# Mutating a nanobody against a Brassicaceae S-protein homolog

The target was an S-protein homolog from Brassicaceae, possibly a single domain of it.

Target sequence: MNHLSCILFVMVLCVELGNAKPFAPNRLYFKNSLGPTNDLKIHCTFNKRDLGIFFVKPGNTEEFRFHGTFSLKNIIDCSLYQKPGPHAMIRAFKSSSGAFDHGKRNYWDAREDGIYFTHGKEVPKLEYKWII

Starting nanobody, numbered sequentially along the chain: QLQLVESGGGLVQAGGSMRLSCAASRNFEDYAVGWHRQAPGKQRELVAKIAYTVTIYADSVKGRFTISRDNTKNTVYLQMNSLKVEDTAVYYCAARYNTNSPSYWGQGTQVTVSS

Predicted structure:
């Protein structure tokens, strides 16, 4: 049985087991570490599809769960807005070509000095500064 | 004009399960669809949302509720497991094409969880 036959067999088996997806969903987190009156507004797209607007209150974290596709890069881009003025545009997620990252969680943390990224348990890194 | 009809509500004992359906009058695959609920004397709150393949859940329902979409039936589902008395509310389905478009709402379906 060659590798192509194995891939097709796995996909057929997953379909026969109902609507269960073949891979665990990816998870993406947005935390608001701004001051106590600074609501965080988030507007995201997934491969150019509008996901809408989400609000995260100070101290809270929002979790996005999603599935990707085998044949396309999976890109989530987000605009983050503080109550007045500051905003940032971030690349919140990008899969590698033909693969999905199922092993580690991706955390974005909006802080007063910028937006920090944590992959799994790694030390947070400042990735984007607010645009005023 | 998109029309949404909720169904599947009713009376259920605590610990039980129930599935709500939100049927659309036409294809709404590209819409962000959310389930909201309003308990007596409380403000309406988002329970679960699906947009493309992305799902979001309120903390109070994570691990118990699952939102899903069947585009061949123009329907979005809310599977509710391990129901609690606190889940008692009118449940509304809402859909929106994008942030520049109006939201469409169903009329709601009552869910009552008895102890």
């Amino acid at each position: 049985m060659n590798h192509l036959s194995c891939i097709l067999f796995v996909m057929v088996l997953c379909v026969e087991l109902g609507n269960a997806k073949p891979f665990a969903p990816n998870r993406l987190y947005f935390k608001n570490s701004l001051g106590p009156t600074n609501d965080l507004k988030i507007h995201c797209t997934f491969n150019k599809r509008d996901l809408g607007i989400f609000f995260v209150k100070p101290g809270n974290t929002e979790e996005f769960r999603f599935h990707g596709t085998f044949s396309l890069k999976n890109i989530i881009d987000c605009s983050l807005y503080q109550k007045p003025g500051p905003h940032a545009m971030i690349r919140a997620f990008k899969s590698s070509s033909g693969a999905f990252d199922h092993g580690k969680r991706n955390y974005w943390d909006a802080r007063e000095d910028g937006i920090y990224f944590t992959h799994g348990k790694e030390v947070p890194k400042l990735e984007y500064k607010w645009i005023i | 004009q998109l029309q949404l009809v909720e169904s599947g509500g009713g009376l259920v004992q605590a610990g039980g399960s129930m599935r709500l359906s939100c049927a659309a009058s036409r294809n709404f695959e590209d819409y962000a669809v959310g389930w909201h609920r309003q308990a007596p004397g409380k403000q309406r709150e988002l329970v679960a949302k699906i947009a493309y393949t992305v799902t979001i859940y309120a903390d109070s329902v994570k691990g118990r509720f699952t939102i899903s979409r069947d585009n061949t039936k123009n329907t979005v589902y809310l599977q509710m497991n391990s129901l609690k008395v606190e889940d008692t509310a009118v449940y509304y389905c809402a859909a929106r094409y994008n942030t520049n478009s109006p939201s469409y709402w169903g009329q709601g379906t009552q869910v009552t969880v008895s102890s």

All structures and binding effects here were computed rather than measured, and only experiments could confirm them.

## 1. p.Ala51Arg/p.Thr53Leu

The CDR2 mutant p.Ala51Arg/p.Thr53Leu scored far below the starting design, which remained the current lead. Binder Ala51 had rested against target Leu51, while Thr53 had touched target His67 and hydrogen-bonded to its backbone. The mutant could not be placed reliably on the target. Arginine may have been too bulky for the alanine's spot, and leucine has no hydroxyl to make that bond, but the two effects were not separated.

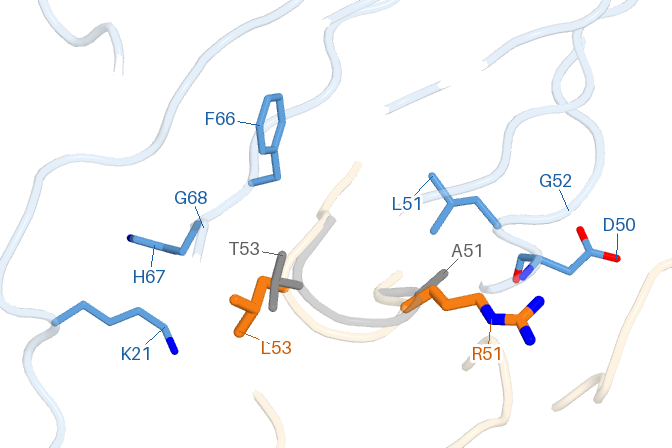
p.Ala51Arg/p.Thr53Leu laid onto the earlier pose near target Leu51, Phe66 and His67, with old side chains gray, new ones orange and target residues blue. Dashes in these pictures mark polar contacts in a single prediction; the text follows the consensus of the predictions, so the two can differ.

## 2. p.Ser101Ala/p.Ser103Asp

In CDR3, p.Ser101Ala/p.Ser103Asp was computed to be unfavorable and was dropped. Neither serine had held a steady contact with the target, yet the mutant lacked a dependable binding mode. The contacts did not explain this loss.

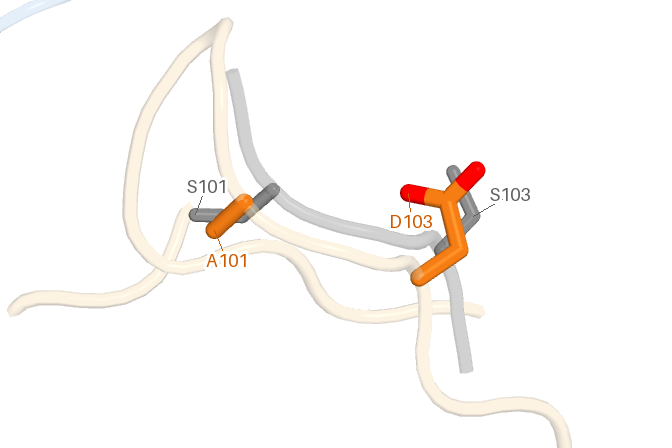
p.Ser101Ala/p.Ser103Asp, with no target residue close enough to draw.

## 3. p.Lys49Phe/p.Thr99Tyr

The pair p.Lys49Phe/p.Thr99Tyr was predicted to be severely damaging and was discarded. Binder Lys49 in CDR2 had lain against target Phe54. Thr99 in CDR3 had nestled among target His43, Gly52 and Ile53, with a backbone hydrogen bond to Asp50. No convincing complex emerged, perhaps because one or both aromatic rings crowded this stretch of target strand.

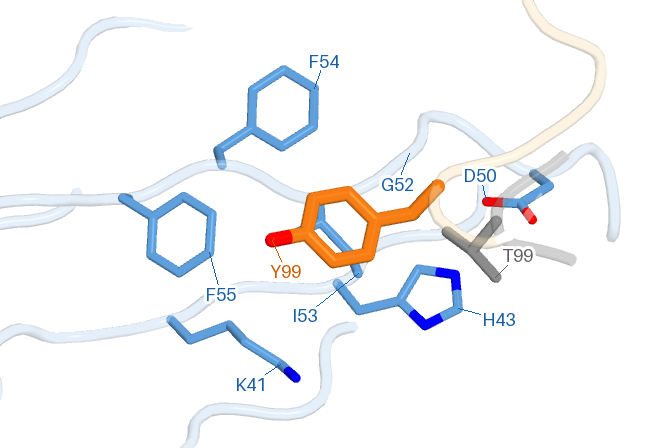
p.Thr99Tyr laid onto the earlier pose near target His43, Asp50, Gly52 and Ile53.

## 4. p.Val54Asp/p.Thr99Gln

Combining p.Val54Asp/p.Thr99Gln gave a much poorer predicted binder, so the starting design stayed. Binder Val54 in CDR2 had sat in a hydrophobic cluster of target Phe46, Leu51, Phe64 and Phe66. The mutant's placement was uncertain. Burying a carboxylate there would probably be costly, although the longer side chain at binder position 99 could also have contributed.

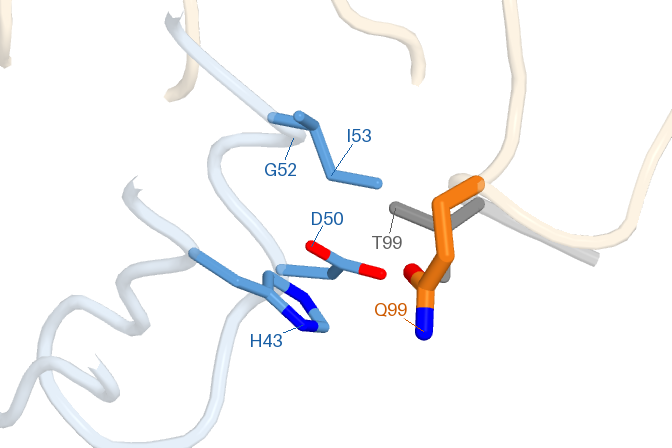
p.Thr99Gln laid onto the earlier pose beside target His43, Asp50, Gly52 and Ile53.

## 5. p.Lys49Asn

On its own, p.Lys49Asn was expected to hurt binding badly and was not kept. With no trustworthy complex to inspect, the likely reason came from the old contact: lysine's long hydrocarbon stem had reached target Phe54. Asparagine is shorter and uncharged, so reach, charge or both may have mattered.

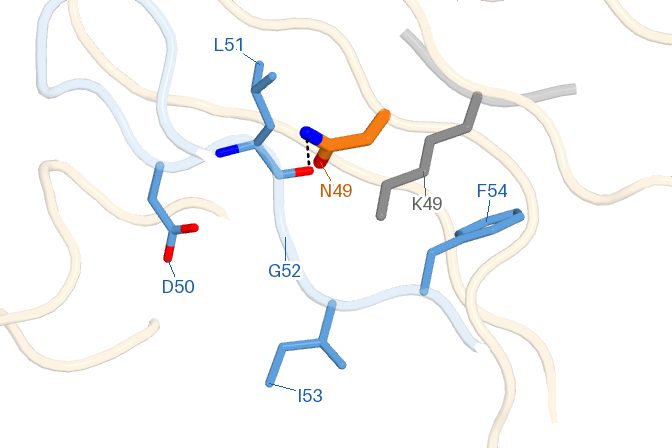
p.Lys49Asn beside the target stretch from Asp50 to Phe54.

## 6. p.Ala32Ser/p.Thr53Ile

The mutant p.Ala32Ser/p.Thr53Ile scored above the starting design and became the current lead. Binder residue 32 in CDR1 only grazed target Leu51, before and after. Ile53 gave up threonine's contacts with target His67 and instead leaned on Phe46, a natural partner for a nonpolar side chain.

Elsewhere, binder Tyr57 gained a backbone-to-backbone hydrogen bond with target Glu63 and a contact with Arg65, while binder Ile56 and Asn98 lost their packing against target Glu62 and Asp50, respectively. The new hydrophobic contact plausibly helped, but neither mutation was tested alone.

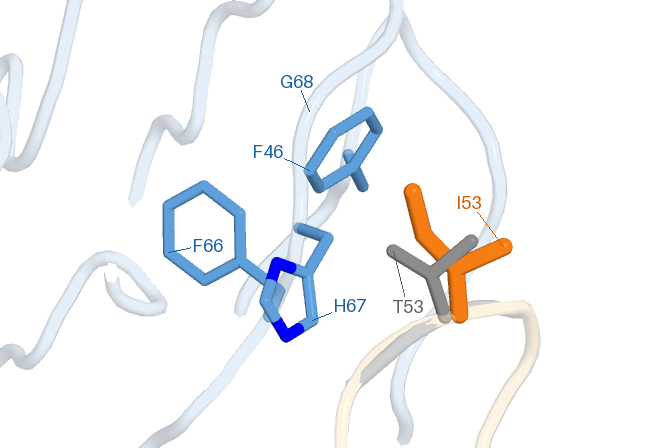
p.Thr53Ile with target Phe46, Phe66, His67 and Gly68.

## 7. p.Ile53Leu/p.Tyr57Phe

In CDR2, p.Ile53Leu/p.Tyr57Phe was predicted to be tolerated, scoring about level with the current lead without replacing it. Leu53 still met target Phe46, and Phe57 preserved both the backbone bond to target Glu63 and the contact with Arg65. Binder Asn98 also regained target Asp50. This suggested that either branched hydrocarbon suited position 53 and that the tyrosine hydroxyl was dispensable.

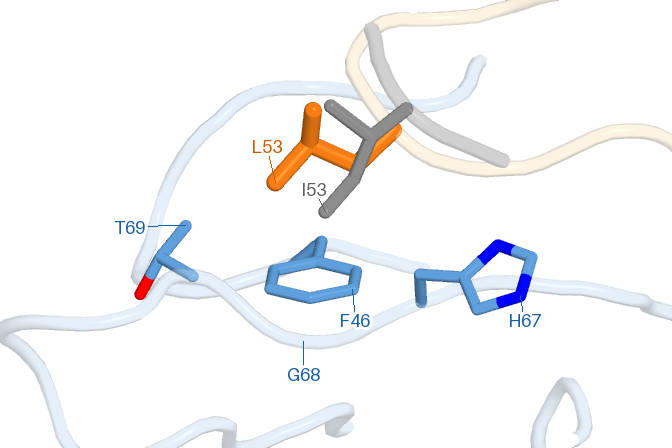
p.Ile53Leu with target Phe46, His67, Gly68 and Thr69.

## 8. p.Ile53Met

The single mutation p.Ile53Met scored below the current lead, so isoleucine stayed. Methionine contacted target Thr69 instead of Phe46. Hydrophobicity alone was apparently insufficient: the longer, more flexible chain seemed to trade an aromatic partner for a less useful one.

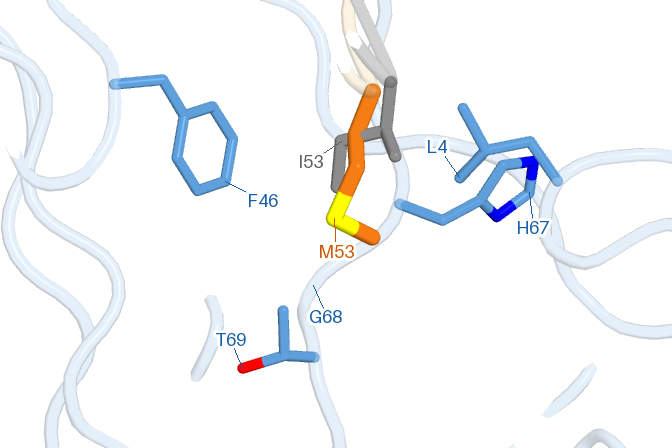
p.Ile53Met near target Phe46, His67 and Thr69.

## 9. p.Tyr52Arg/p.Thr99Ser

Together, p.Tyr52Arg/p.Thr99Ser were computed to be strongly unfavorable and were set aside. Binder Tyr52 in CDR2 had lain against target Phe46 and Arg49, while Thr99 had hydrogen-bonded to target Asp50 and touched Gly52 and Ile53. The mutant found no well-defined position. Arginine may have been repelled by target Arg49, and serine, though it keeps a hydroxyl, lacks threonine's methyl group for packing.

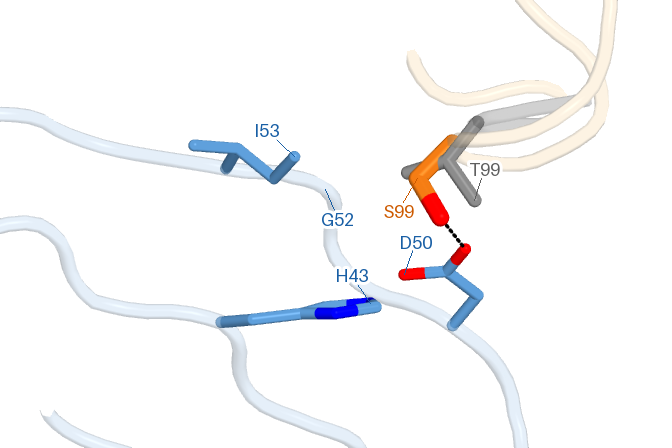
p.Thr99Ser with target His43, Asp50, Gly52 and Ile53.

## 10. p.Ser103Ala

The CDR3 mutation p.Ser103Ala was predicted to be advantageous and joined the current lead. Neither serine nor alanine made a lasting target contact. Binder Asp59 picked up target Thr61, while binder Thr99 lost target Gly52. These shifts did not clearly explain the gain, which may have been an indirect effect on loop shape.

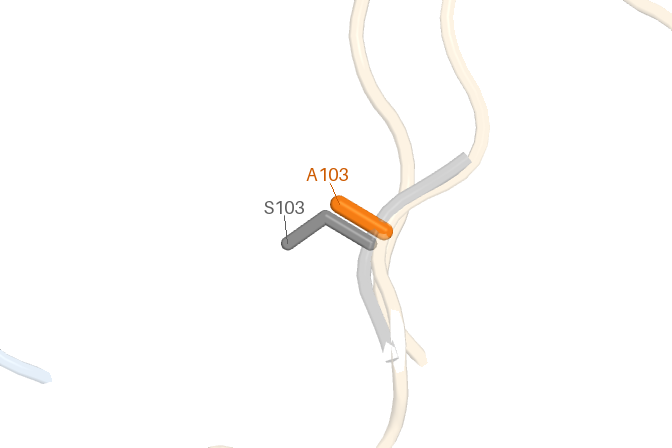
p.Ser103Ala, with no target residue near enough to show.

## 11. p.Tyr57Glu/p.Thr99Met

The mutant p.Tyr57Glu/p.Thr99Met scored far below the current lead and was rejected. Glu57 formed a salt bridge with target Arg65, but lost tyrosine's packing there and the backbone bond to Glu63. Met99 touched target His43, Asp50 and Ile53 and kept the backbone bond to Asp50, but could not make threonine's side-chain hydrogen bond. Binder Lys49 also lost a hydrogen bond to the target Leu51 backbone. The new charge pair apparently could not repay these losses.

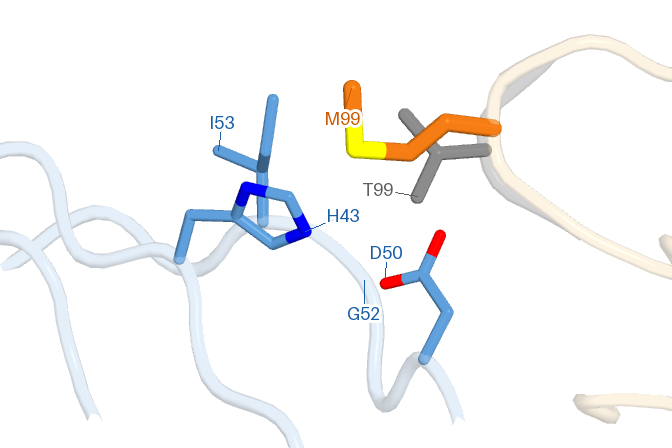
p.Thr99Met among target His43, Asp50, Gly52 and Ile53.

## 12. p.Val54Leu/p.Thr55Leu

The neighboring mutations p.Val54Leu/p.Thr55Leu were expected to hurt considerably and were not carried forward. Val54 had fitted the target's hydrophobic cluster, and Thr55 had paired backbone to backbone with target Arg65. No reliable arrangement was found afterward. Leucine may have overfilled the cluster, or losing two beta-branched residues, which favor extended strands, may have disturbed the pairing.

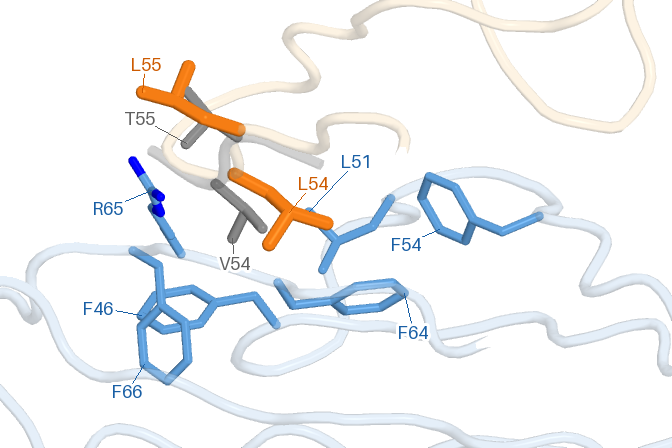
p.Val54Leu/p.Thr55Leu near target Phe46, Leu51, Phe64, Arg65 and Phe66.

## 13. p.Lys49Leu/p.Ile53Thr

With p.Lys49Leu/p.Ile53Thr, the nanobody became a far poorer predicted binder, and the current lead stood. Lys49 had touched target Phe54 and hydrogen-bonded to the Leu51 backbone, which a leucine side chain cannot do. Ile53 had contacted target Phe46. The mutant's binding geometry was unresolved. Since Thr53 had supported an interface in the starting design, losing lysine was the likelier main cause, though the reversion may have added to it.

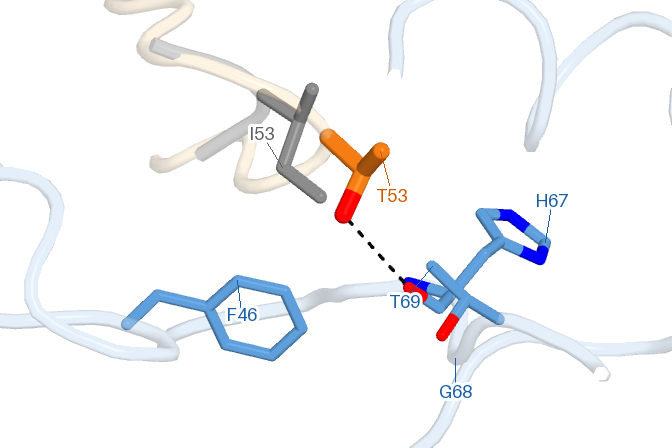
p.Ile53Thr with target Phe46, His67, Gly68 and Thr69.

## 14. p.Ile56Thr/p.Asn98Lys

The combination p.Ile56Thr/p.Asn98Lys was computed to be favorable and became the current lead. Thr56 in CDR2 kept isoleucine's contacts with target Phe54 and Phe64, and added packing and a hydrogen bond with Glu62. Threonine's methyl and hydroxyl seemed suited to this border between aromatic and acidic surface. Lys98 in CDR3, like asparagine before it, only brushed target Asp50, although its charge might have helped.

Framework Lys62 of the binder regained a salt bridge with target Glu63, while binder Tyr57 lost its backbone bond to that residue and binder Asp59 left target Thr61. Neither mutation could be credited separately.

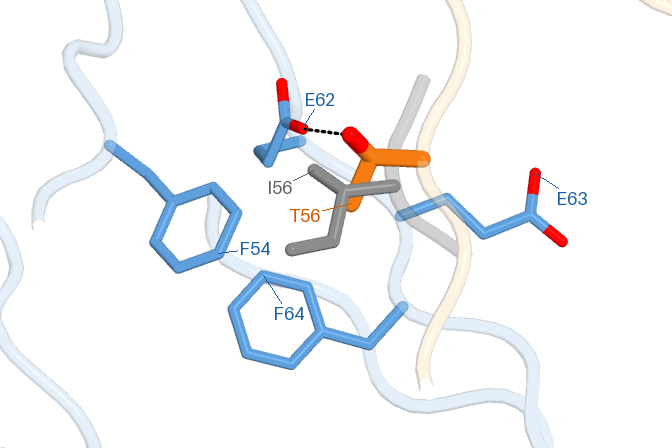
p.Ile56Thr with target Phe54, Glu62, Glu63 and Phe64.

## 15. p.Tyr52Glu

The mutation p.Tyr52Glu was predicted to be highly damaging, so tyrosine was retained. Glutamate might in principle have paired with target Arg49, but no credible complex resulted. The ring's broad contact with target Phe46 and Arg49 probably mattered more than charge, consistent with the poor showing of the double mutant carrying arginine here.

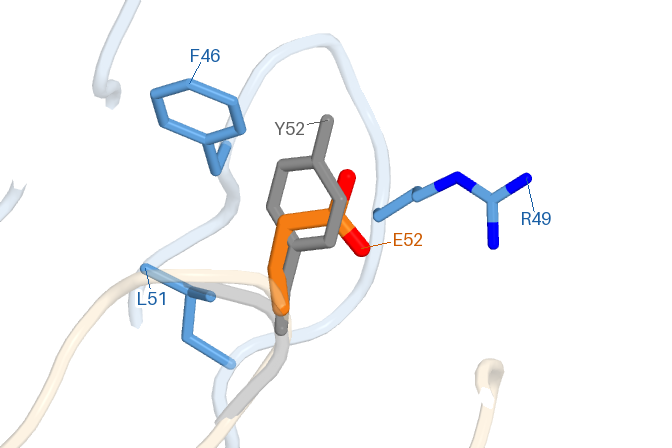
p.Tyr52Glu with target Phe46, Arg49 and Leu51.

## The resulting design and what the predictions favored

The best design was mutant 14, carrying p.Ala32Ser/p.Thr53Ile/p.Ile56Thr/p.Asn98Lys/p.Ser103Ala. It scored far above the start, with moderate confidence in its predicted interface.

Final sequence: QLQLVESGGGLVQAGGSMRLSCAASRNFEDYSVGWHRQAPGKQRELVAKIAYIVTTYADSVKGRFTISRDNTKNTVYLQMNSLKVEDTAVYYCAARYKTNSPAYWGQGTQVTVSS

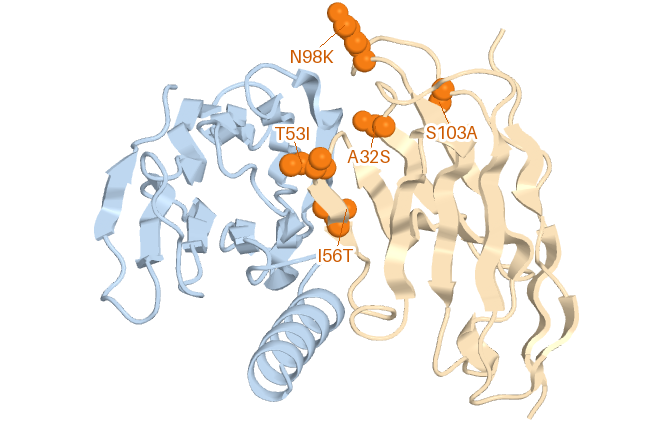
The whole final complex, with the target pale blue, the binder pale orange and side chains differing from the start as orange spheres.

The predictions favored an interface carried mainly by CDR2 against the target's hydrophobic strand surface. That meant a small Ala51 against target Leu51, an aromatic Tyr52 and either Ile53 or Leu53 against target Phe46, and a compact Val54 in the cluster. Binder Thr55 supplied backbone pairing, and Thr56 combined packing with a hydrogen bond to target Glu62.

Around that core, the models preferred a long, hydrogen-bonding Lys49, which finally reached the target Ile53 backbone. They also favored a small, hydroxyl-bearing Thr99 bonded to target His43 and Asp50, although it was never mutated alone. Binder Asp30 and Lys62 added salt bridges to target Arg49 and Glu63, respectively.

The clearest things to avoid were asparagine at binder position 49, glutamate at 52 and methionine at 53. Double mutants also argued against other replacements of Lys49 or Thr99, extra bulk or charge at 51 and 54, and trading packing and hydrogen bonds for a salt bridge.